# Swaps in an antibody Fv modelled against MazF5

The starting design was an antibody Fv that sat, mainly through its heavy-chain loops, on strands and adjoining loops of MazF5, a probable endoribonuclease of Mycobacterium tuberculosis. All structures and binding changes were computed, and none was confirmed by measurement.

Target: MTALPARGEVWWCEMAEIGRRPVVVLSRDAAIPRLRRALVAPCTTTIRGLASEVVLEPGSDPIPRRSAVNLDSVESVSVAVLVNRLGRLADIRMRAICTALEVAVDCSR

Starting design: VH: EVQLVQSGAEVKKPGSSVKVSCKASGYDITYDIMHWVRQAPGQGLEWIGEIYTGSGNTKYNQKFKDRATLTVDKSTSTAYMELSSLRSEDTAVYYCARALFWDNHDDDNVWGQGTLVTVSS VL: DIQMTQSPSSVSASVGDRVTITCKASQSIAIYVAWYQQKPGKSPKLLIYKGSGLQSGVPSRFSDSGSGTDFTLTISSLQPEDFATYFCQQFTRYPVTFGGGTKVEIK

Predicted starting complex, target first:
């Protein structure tokens, strides 16, 4: 398996001490092969309704369960822990994710 | 309702192979993970491996890597475990299990009813 | 491999007794232990995951504690339906491993 993750893709991620969960790849595509790392936001099935979350739906998004992309928990991971590609989010989802990230990092301050 | 229904019990001779099926219903297997676990009579549980049911990507316990093959037929929502070169020590109940451990949800941890495989000469 | 050493291997107990089962991991698994109940002829049933999460329908008499390498499952007041075998499991590192089991029997 030699395919690298790309921006907007959802992957099963093996996070240290937490086990596996889906994550959304945020990094621009050009950075990933050079750095061998990606910025990711985890998906959680505990949905708090925060402006820093984006809800994903099974059947329309490539996830096993209804969950929220949590932009308060963005982290950098090695591409080696992105172990199985689930699919790619629609552009409208990625725009919502970018807006939620702006909230999480308080870009309007 | 999420359900995993396995094929029936089998009696096999040493040196042969067995292929156990596990039909999933109540969810879309495309984005999911299926585990295979066995339990010898009166013994504990032993993990054989897992398969990403959408991609077919597998991970095996090293103990079984040369003898176990996990596959999935997405069109029938059925996962398979094949174990070759059977020995009497392979006599066990074989389980398929959906176990995501993503968050605490009951339907993320569901086991098939088990398939008894008996290996005897 | 992470070894999960479970004790005792069996316990004889009466209805109403407190039963404590221990599980020791050969290296730290933080809090990421799962506990299963298995009745004769049945597949395992998940009881508790991540130390604080009783699964739906699991009675409050079941609890767990521990972190790092030492974990316990406690049944505060044993009921007739609790006579079963109990297993711990780690899923932090491959291969996934289970404790050897603890059979809880009627005295």
């Amino acid at each position: 398996m030699t395919a690298l993750p790309a921006r907007g893709e959802v992957w099963w991620c093996e996070m240290a001490e937490i086990g596996r969960r889906p994550v959304v790849v945020l990094s621009r595509d050009a950075a990933i092969p050079r750095l061998r790392r990606a910025l990711v936001a985890p998906c959680t099935t505990t949905i708090r309704g925060l402006a820093s979350e984006v809800v994903l739906e099974p059947g329309s998004d490539p996830i096993p369960r209804r969950s929220a992309v949590n932009l308060d928990s963005v982290e950098s991971v090695s591409v080696a822990v992105l172990v199985n590609r689930l699919g790619r989010l629609a552009d409208i989802r990625m725009r919502a994710i970018c807006t939620a990230l702006e909230v999480a990092v308080d870009c309007s301050r | 309702e999420v359900q995993l229904v396995q094929s029936g019990a089998e009696v096999k001779k040493p040196g042969s192979s067995v292929k156990v099926s596990c039909k999933a219903s109540g969810y879309d297997i495309t984005y999911d993970i299926m585990h295979w676990v066995r339990q010898a009579p009166g013994q504990g549980l032993e993990w054989i491996g897992e398969i990403y049911t959408g991609s077919g990507n597998t991970k095996y316990n090293q103990k079984f890597k040369d003898r176990a093959t996990l596959t999935v037929d997405k069109s029938t929502s059925t996962a398979y475990m094949e174990l070759s070169s059977l020995r009497s020590e392979d006599t066990a109940v074989y389980y398929c299990a959906r176990a995501l451990f993503w968050d605490n949800h009951d339907d993320d941890n569901v086991w098939g009813q088990g398939t008894l495989v008996t290996v005897s000469s | 491999d992470i070894q999960m050493t479970q004790s005792p291997s069996s316990v004889s107990a009466s209805v109403g007794d407190r039963v404590t089962i221990t599980c020791k991991a050969s290296q730290s698994i933080a809090i990421y232990v799962a506990w299963y109940q298995q009745k004769p002829g049945k597949s395992p049933k998940l009881l508790i995951y991540k130390g604080s999460g009783l699964q739906s329908g699991v009675p409050s008499r079941f609890s767990d504690s521990g972190s790092g390498t030492d974990f316990t499952l406690t049944i505060s007041s044993l009921q007739p339906e609790d006579f079963a075998t109990y297993f711990c499991q780690q899923f932090t590192r491959y291969p996934v491993t289970f404790g050897g089991g603890t059979k809880v029997e009627i005295k």

Numbering is sequential along each chain. Heavy-chain Trp102 lay among target Pro22, Cys43, Pro64 and their neighbours, while heavy-chain Tyr31, Ile33, Tyr52 and Leu100 surrounded target Trp12. Heavy-chain Glu50, Asp103 and Asp108 formed salt bridges with target Arg20, Arg21 and Arg65, respectively. Each variant was built on the incumbent, the best design so far.

## Variant 1

The swaps were heavy-chain p.Ile33Phe, p.Ser55Asn, p.Phe101Leu and p.Asn104Pro. Ile33 had rested against target Trp12 and Arg20, and Ser55 had hydrogen-bonded to target Asn84. The variant was predicted to roughly match the incumbent, which stayed. Phe33 and Asn55 kept those partners, suggesting that both substitutions conserved the relevant chemistry.

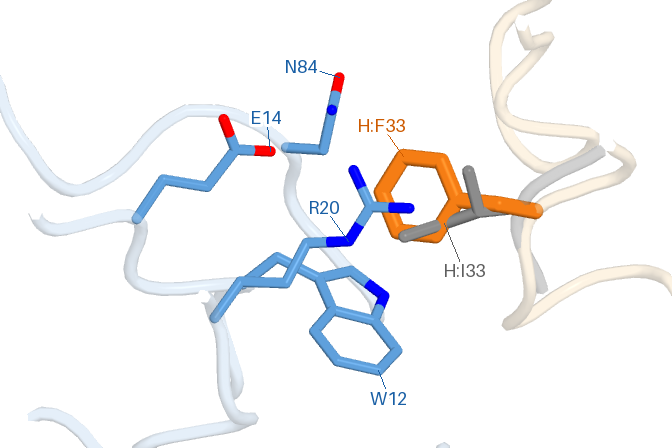
Heavy-chain p.Ile33Phe (old side chain gray, new orange) with target Trp12, Glu14, Arg20 and Asn84 (blue). In every panel, a dashed line is a polar contact in that particular model; some don't hold up in repeat predictions, and the text doesn't count them.

## Variant 2

Heavy-chain p.Glu50Asp, p.Asn57Met, p.Leu100Gln and p.Asp103Leu replaced partners of target Arg20, Asn84, Trp12 and Arg21, respectively; Asp103 had also hydrogen-bonded to target Thr45. Carrying these swaps, the Fv was predicted to bind far worse and was discarded. It could not be placed reliably. Leucine cannot reproduce aspartate's salt bridge or side-chain hydrogen bonds, a plausible cause that was not isolated.

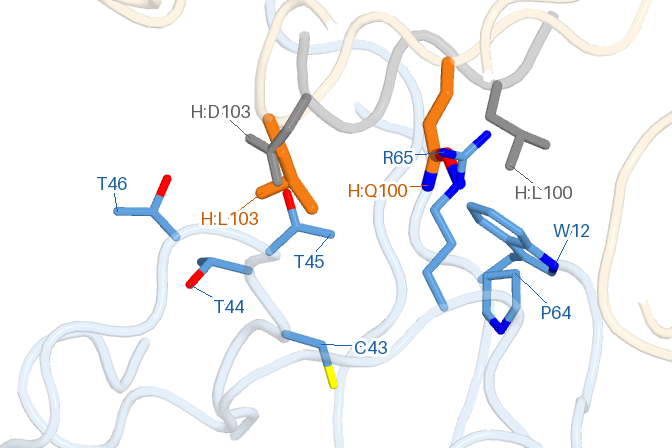
Heavy-chain p.Asp103Leu and p.Leu100Gln with target Trp12, Thr45 and Arg65.

## Variant 3

Heavy-chain p.Ile33Phe, p.Thr53Pro and p.Phe101Tyr accompanied light-chain p.Ile29Gly. Only Ile33 had made firm contact, with target Trp12 and Arg20. Computed affinity declined, and the incumbent stayed. Tyr101 reached target Trp12, Pro22 and Pro64, while heavy-chain Leu100 left Trp12 and Trp102 left Pro22. The tyrosine may have displaced useful packing, or proline may have strained CDR-H2.

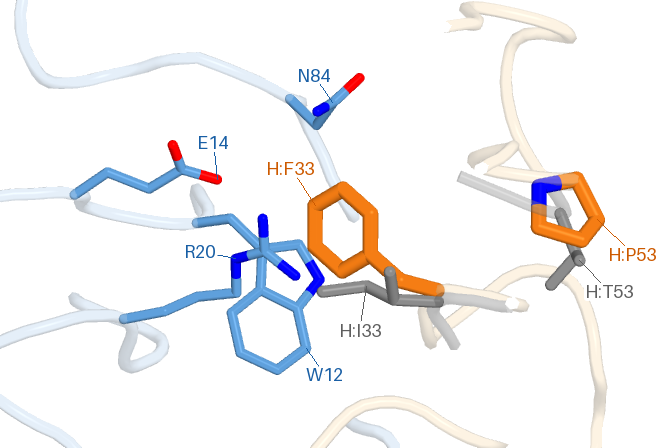
Heavy-chain p.Ile33Phe and p.Thr53Pro with target Trp12, Arg20 and Asn84.

## Variant 4

Heavy-chain p.Ile33Phe, p.Ala99Asp and p.His105Tyr joined light-chain p.Tyr94Asp. His105 had hydrogen-bonded to target Thr45 and Arg65, and Tyr94 to target Glu14 and Arg20. Predicted binding weakened, so the swaps were dropped. In a shifted pose, Tyr105 covered the patch where heavy-chain Trp102 had originally sat, and Asp94 made no lasting contact. Broader packing apparently failed to offset the lost hydrogen bonds.

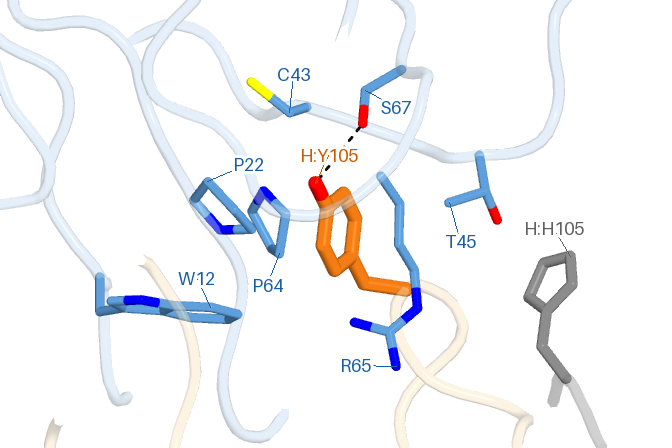
Heavy-chain p.His105Tyr with target Pro22, Thr45 and Ser67, the old binder superposed on the new pose.

## Variant 5

Heavy-chain p.Leu100Trp, p.Trp102Gln and p.Asp103Tyr changed CDR-H3 partners of target Trp12, Cys43 and Arg21, while light-chain p.Tyr32Ser changed a partner of target Glu17 and Ile18. Against the incumbent, modelled binding was about equivalent, and nothing was adopted. The pose moved: Tyr103 occupied the former Trp102 site, Gln102 hydrogen-bonded to the target Arg20 backbone, and Ser32 lost contact. One aromatic residue probably substituted for another.

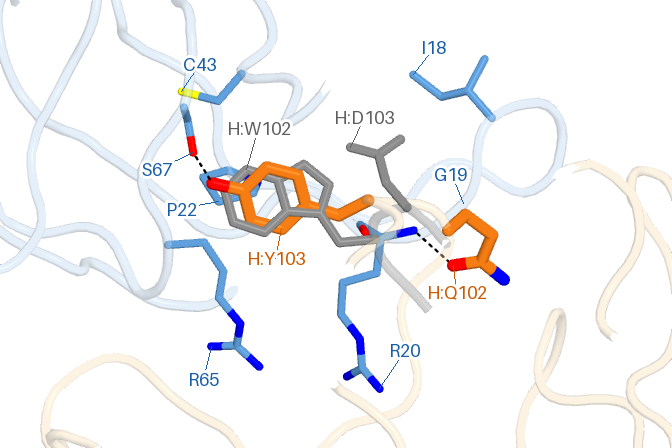
Heavy-chain p.Asp103Tyr and p.Trp102Gln with target Arg20, Pro22, Cys43 and Ser67.

## Variant 6

Heavy-chain p.Ile33Phe and p.Thr53Ala came with light-chain p.Tyr94Ile. Ile33 and Tyr94 had both contacted target Arg20; Thr53 had no stable partner. The incumbent was roughly matched in predicted binding and was retained. Phe33 additionally reached target Asn84, whereas Ile94 only grazed Arg20, suggesting that the tyrosine's hydrogen bonds were dispensable or compensated.

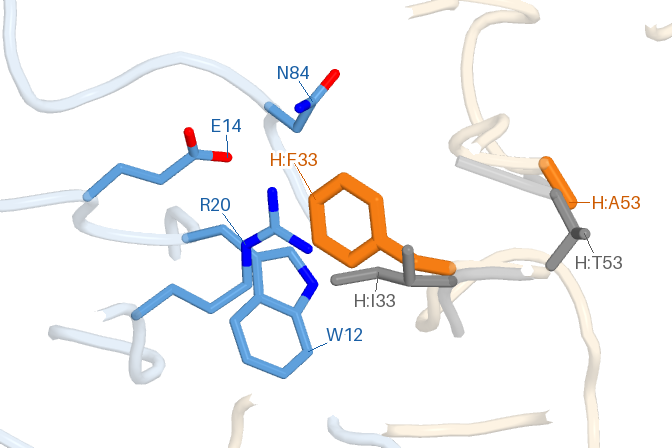
Heavy-chain p.Ile33Phe and p.Thr53Ala with target Trp12, Arg20 and Asn84.

## Variant 7

Heavy-chain p.Ile33Phe, beside target Trp12 and Arg20, was combined with light-chain p.Phe91His and p.Pro95Thr, at CDR-L3 positions lacking stable contacts. With these swaps, the Fv was predicted to bind better and became the incumbent. Phe33 kept both partners, His91 brushed Arg20, and heavy-chain Tyr52 moved its hydrogen bond from Arg20 to the target Arg85 backbone. Because earlier Phe33 variants had brought no gain, the light-chain swaps may have helped indirectly.

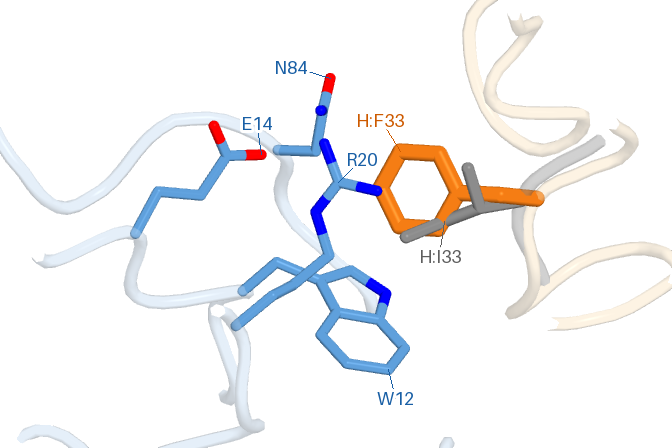
Heavy-chain p.Ile33Phe with target Trp12, Glu14, Arg20 and Asn84.

## Variant 8

Heavy-chain p.Asp32Tyr and p.Phe101Glu replaced residues that had grazed target Pro64 and Arg20, respectively. Computed affinity improved slightly, and both were carried forward. Tyr32 settled against Pro64, while Glu101 still only brushed Arg20. Aromatic rings pack well against proline, which may explain the small gain, although neither swap was tested alone.

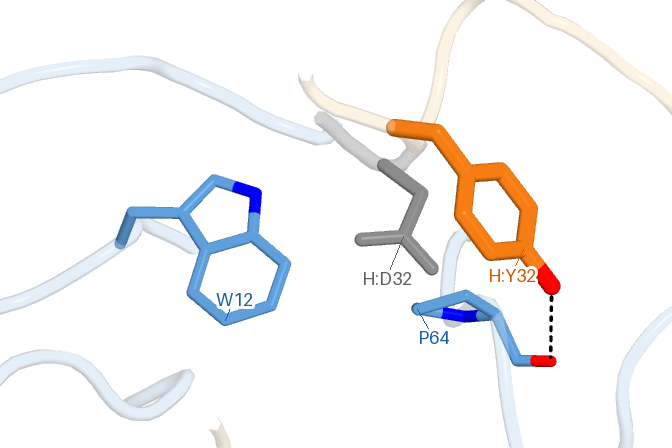
Heavy-chain p.Asp32Tyr with target Trp12 and Pro64.

## Variant 9

The swaps were heavy-chain p.Tyr32Asp, p.Gly54Leu and p.Asn104Pro; only Tyr32 had a steady partner, target Pro64. Predicted binding strength held about level, leaving the incumbent in place. The pose shifted, Asp32 still met Pro64, and Leu54 reached target Leu86. Loss of the hydrogen bond between heavy-chain Ser55 and target Asn84 may have offset this packing.

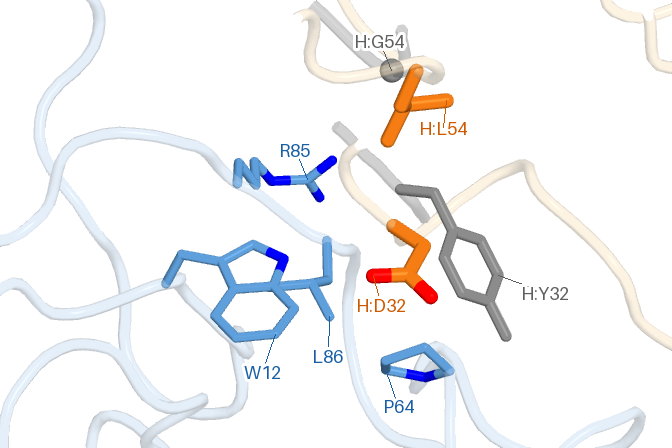
Heavy-chain p.Tyr32Asp and p.Gly54Leu with target Pro64 and Leu86.

## Variant 10

Heavy-chain p.Leu100Ile, p.Glu101Tyr and p.Asp108Glu accompanied light-chain p.His91Lys. Leu100 had touched target Trp12 and Pro64, and Asp108 had paired with target Arg65. Compared with the incumbent, modelled binding was far worse, and the variant was rejected. In a shifted pose, Ile100 and Glu108 disengaged, Tyr101 entered the heavy-chain Trp102 site, and Lys91 approached target Arg20. Disturbed CDR-H3 packing, the lost salt bridge and charge repulsion could all have contributed.

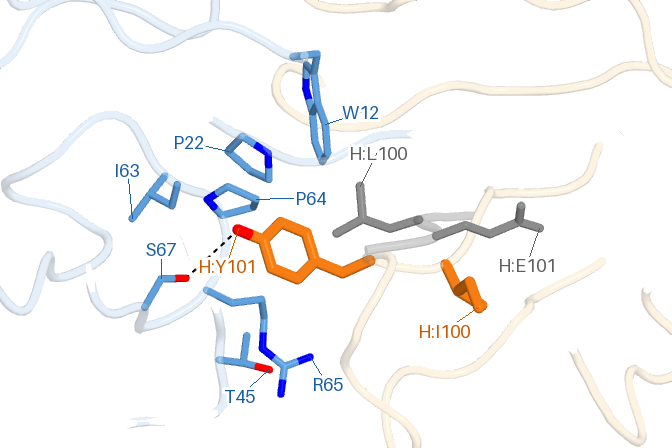
Heavy-chain p.Glu101Tyr and p.Leu100Ile with target Trp12, Pro64 and Arg65.

## Variant 11

Heavy-chain p.Gly54Leu, p.Glu101Met and p.Asn104Pro altered residues with little contact, Glu101 having just brushed target Arg20. The variant was expected to bind about as well as the incumbent, which remained. Leu54 met target Leu86, and Met101 lay against Arg20 with a backbone hydrogen bond. Hydrogen bonds lost from CDR-H2 possibly cancelled these additions.

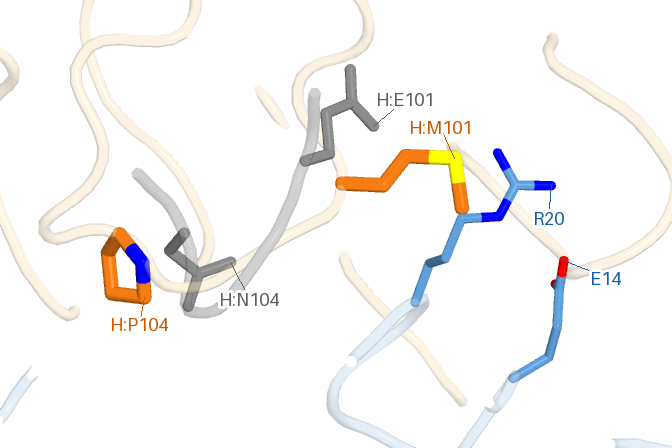
Heavy-chain p.Glu101Met and p.Asn104Pro with target Glu14 and Arg20.

## Variant 12

Heavy-chain p.Thr53Ala, p.Gly54Leu and p.Ala99Met joined light-chain p.Ile29Gly. None of the old residues had consistently touched the target. So modified, the Fv was predicted to bind better and became the incumbent. Leu54 made hydrophobic contact with target Leu86, and Gly29 grazed target Ala16. Since Leu54 had made that contact twice without net benefit, the accompanying swaps probably mattered, though the contacts did not show how.

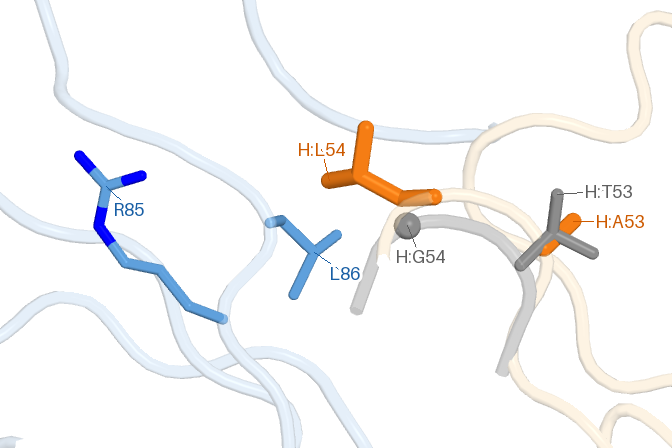
Heavy-chain p.Gly54Leu and p.Thr53Ala with target Arg85 and Leu86.

## Variant 13

The swaps were heavy-chain p.Tyr32Asp and p.Glu101Leu. Tyr32 had rested on target Pro64, and Glu101 had by now formed a salt bridge with target Arg20. Computed affinity was on par with the incumbent, which was kept. Both contacts disappeared, while light-chain Lys50 paired with target Glu17, perhaps in compensation.

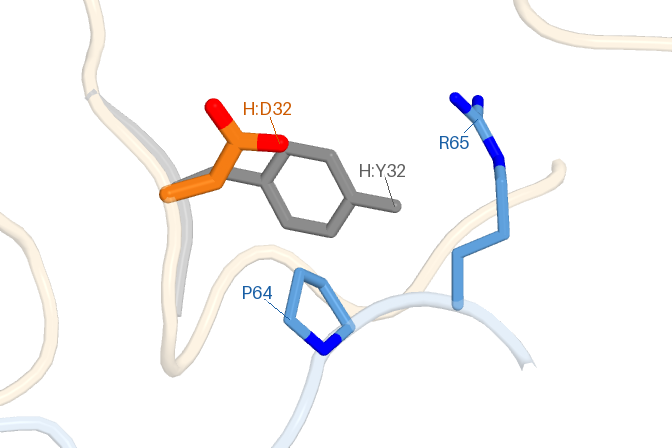
Heavy-chain p.Tyr32Asp with target Pro64 and Arg65.

## Variant 14

Heavy-chain p.Tyr32Asp and p.Glu101Leu again replaced partners of target Pro64 and Arg20, alongside light-chain p.Gly51Ala and p.Tyr94Leu at positions then out of steady contact. Predicted binding strength was little changed, and the incumbent stood. Asp32 disengaged and Leu101 only skimmed Arg20, but light-chain Ser52 gained hydrogen bonds to the backbone of target Glu17 and Ile18, possibly balancing the losses.

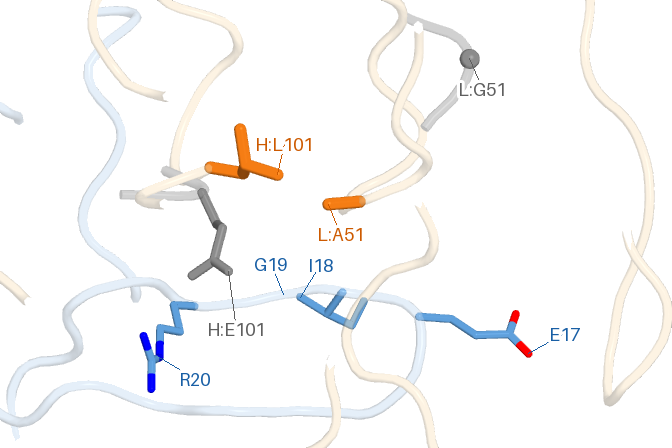
Heavy-chain p.Glu101Leu and light-chain p.Gly51Ala with target Glu17, Ile18, Gly19 and Arg20.

## Final design and target preferences

Variant 12 was best overall, with a confidently modelled interface and far better predicted binding than the start. It accumulated the swaps of variants 7, 8 and 12.

Final design: VH: EVQLVQSGAEVKKPGSSVKVSCKASGYDITYYFMHWVRQAPGQGLEWIGEIYALSGNTKYNQKFKDRATLTVDKSTSTAYMELSSLRSEDTAVYYCARMLEWDNHDDDNVWGQGTLVTVSS VL: DIQMTQSPSSVSASVGDRVTITCKASQSGAIYVAWYQQKPGKSPKLLIYKGSGLQSGVPSRFSDSGSGTDFTLTISSLQPEDFATYFCQQHTRYTVTFGGGTKVEIK

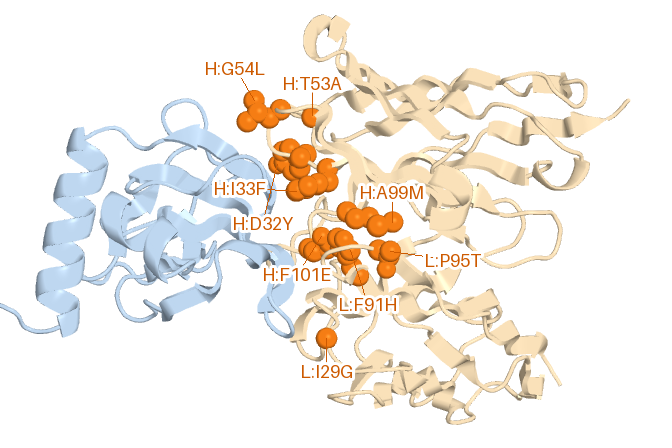
The final complex, with the target pale blue, the binder pale orange and side chains differing from the start as orange spheres.

The predictions favored a CDR-H3 aromatic residue against target Pro22, Cys43, Thr45 and Pro64, supplied by heavy-chain Trp102 or, in one rearranged pose, Tyr103. They also favored aromatic and aliphatic cover over target Trp12, Pro64 and Leu86, from heavy-chain Tyr31, Phe33, Tyr52, Leu54 and Leu100. Acidic side chains suited the target's arginines: heavy-chain Glu50 met Arg20, Asp103 met Arg21, and Asp107 and Asp108 met Arg65. Polar heavy-chain Asn57 and His105 supplied hydrogen bonds to target Asn84 and Thr45. Heavy-chain Tyr32 and Glu101 were replaceable.

The predictions disfavored combinations that altered heavy-chain Glu50 or Asp108 together with Leu100, placed lysine near target Arg20, or introduced tyrosine at heavy-chain position 101 or 105 while Trp102 remained. These cautions came from grouped swaps, so none could be assigned to a single residue.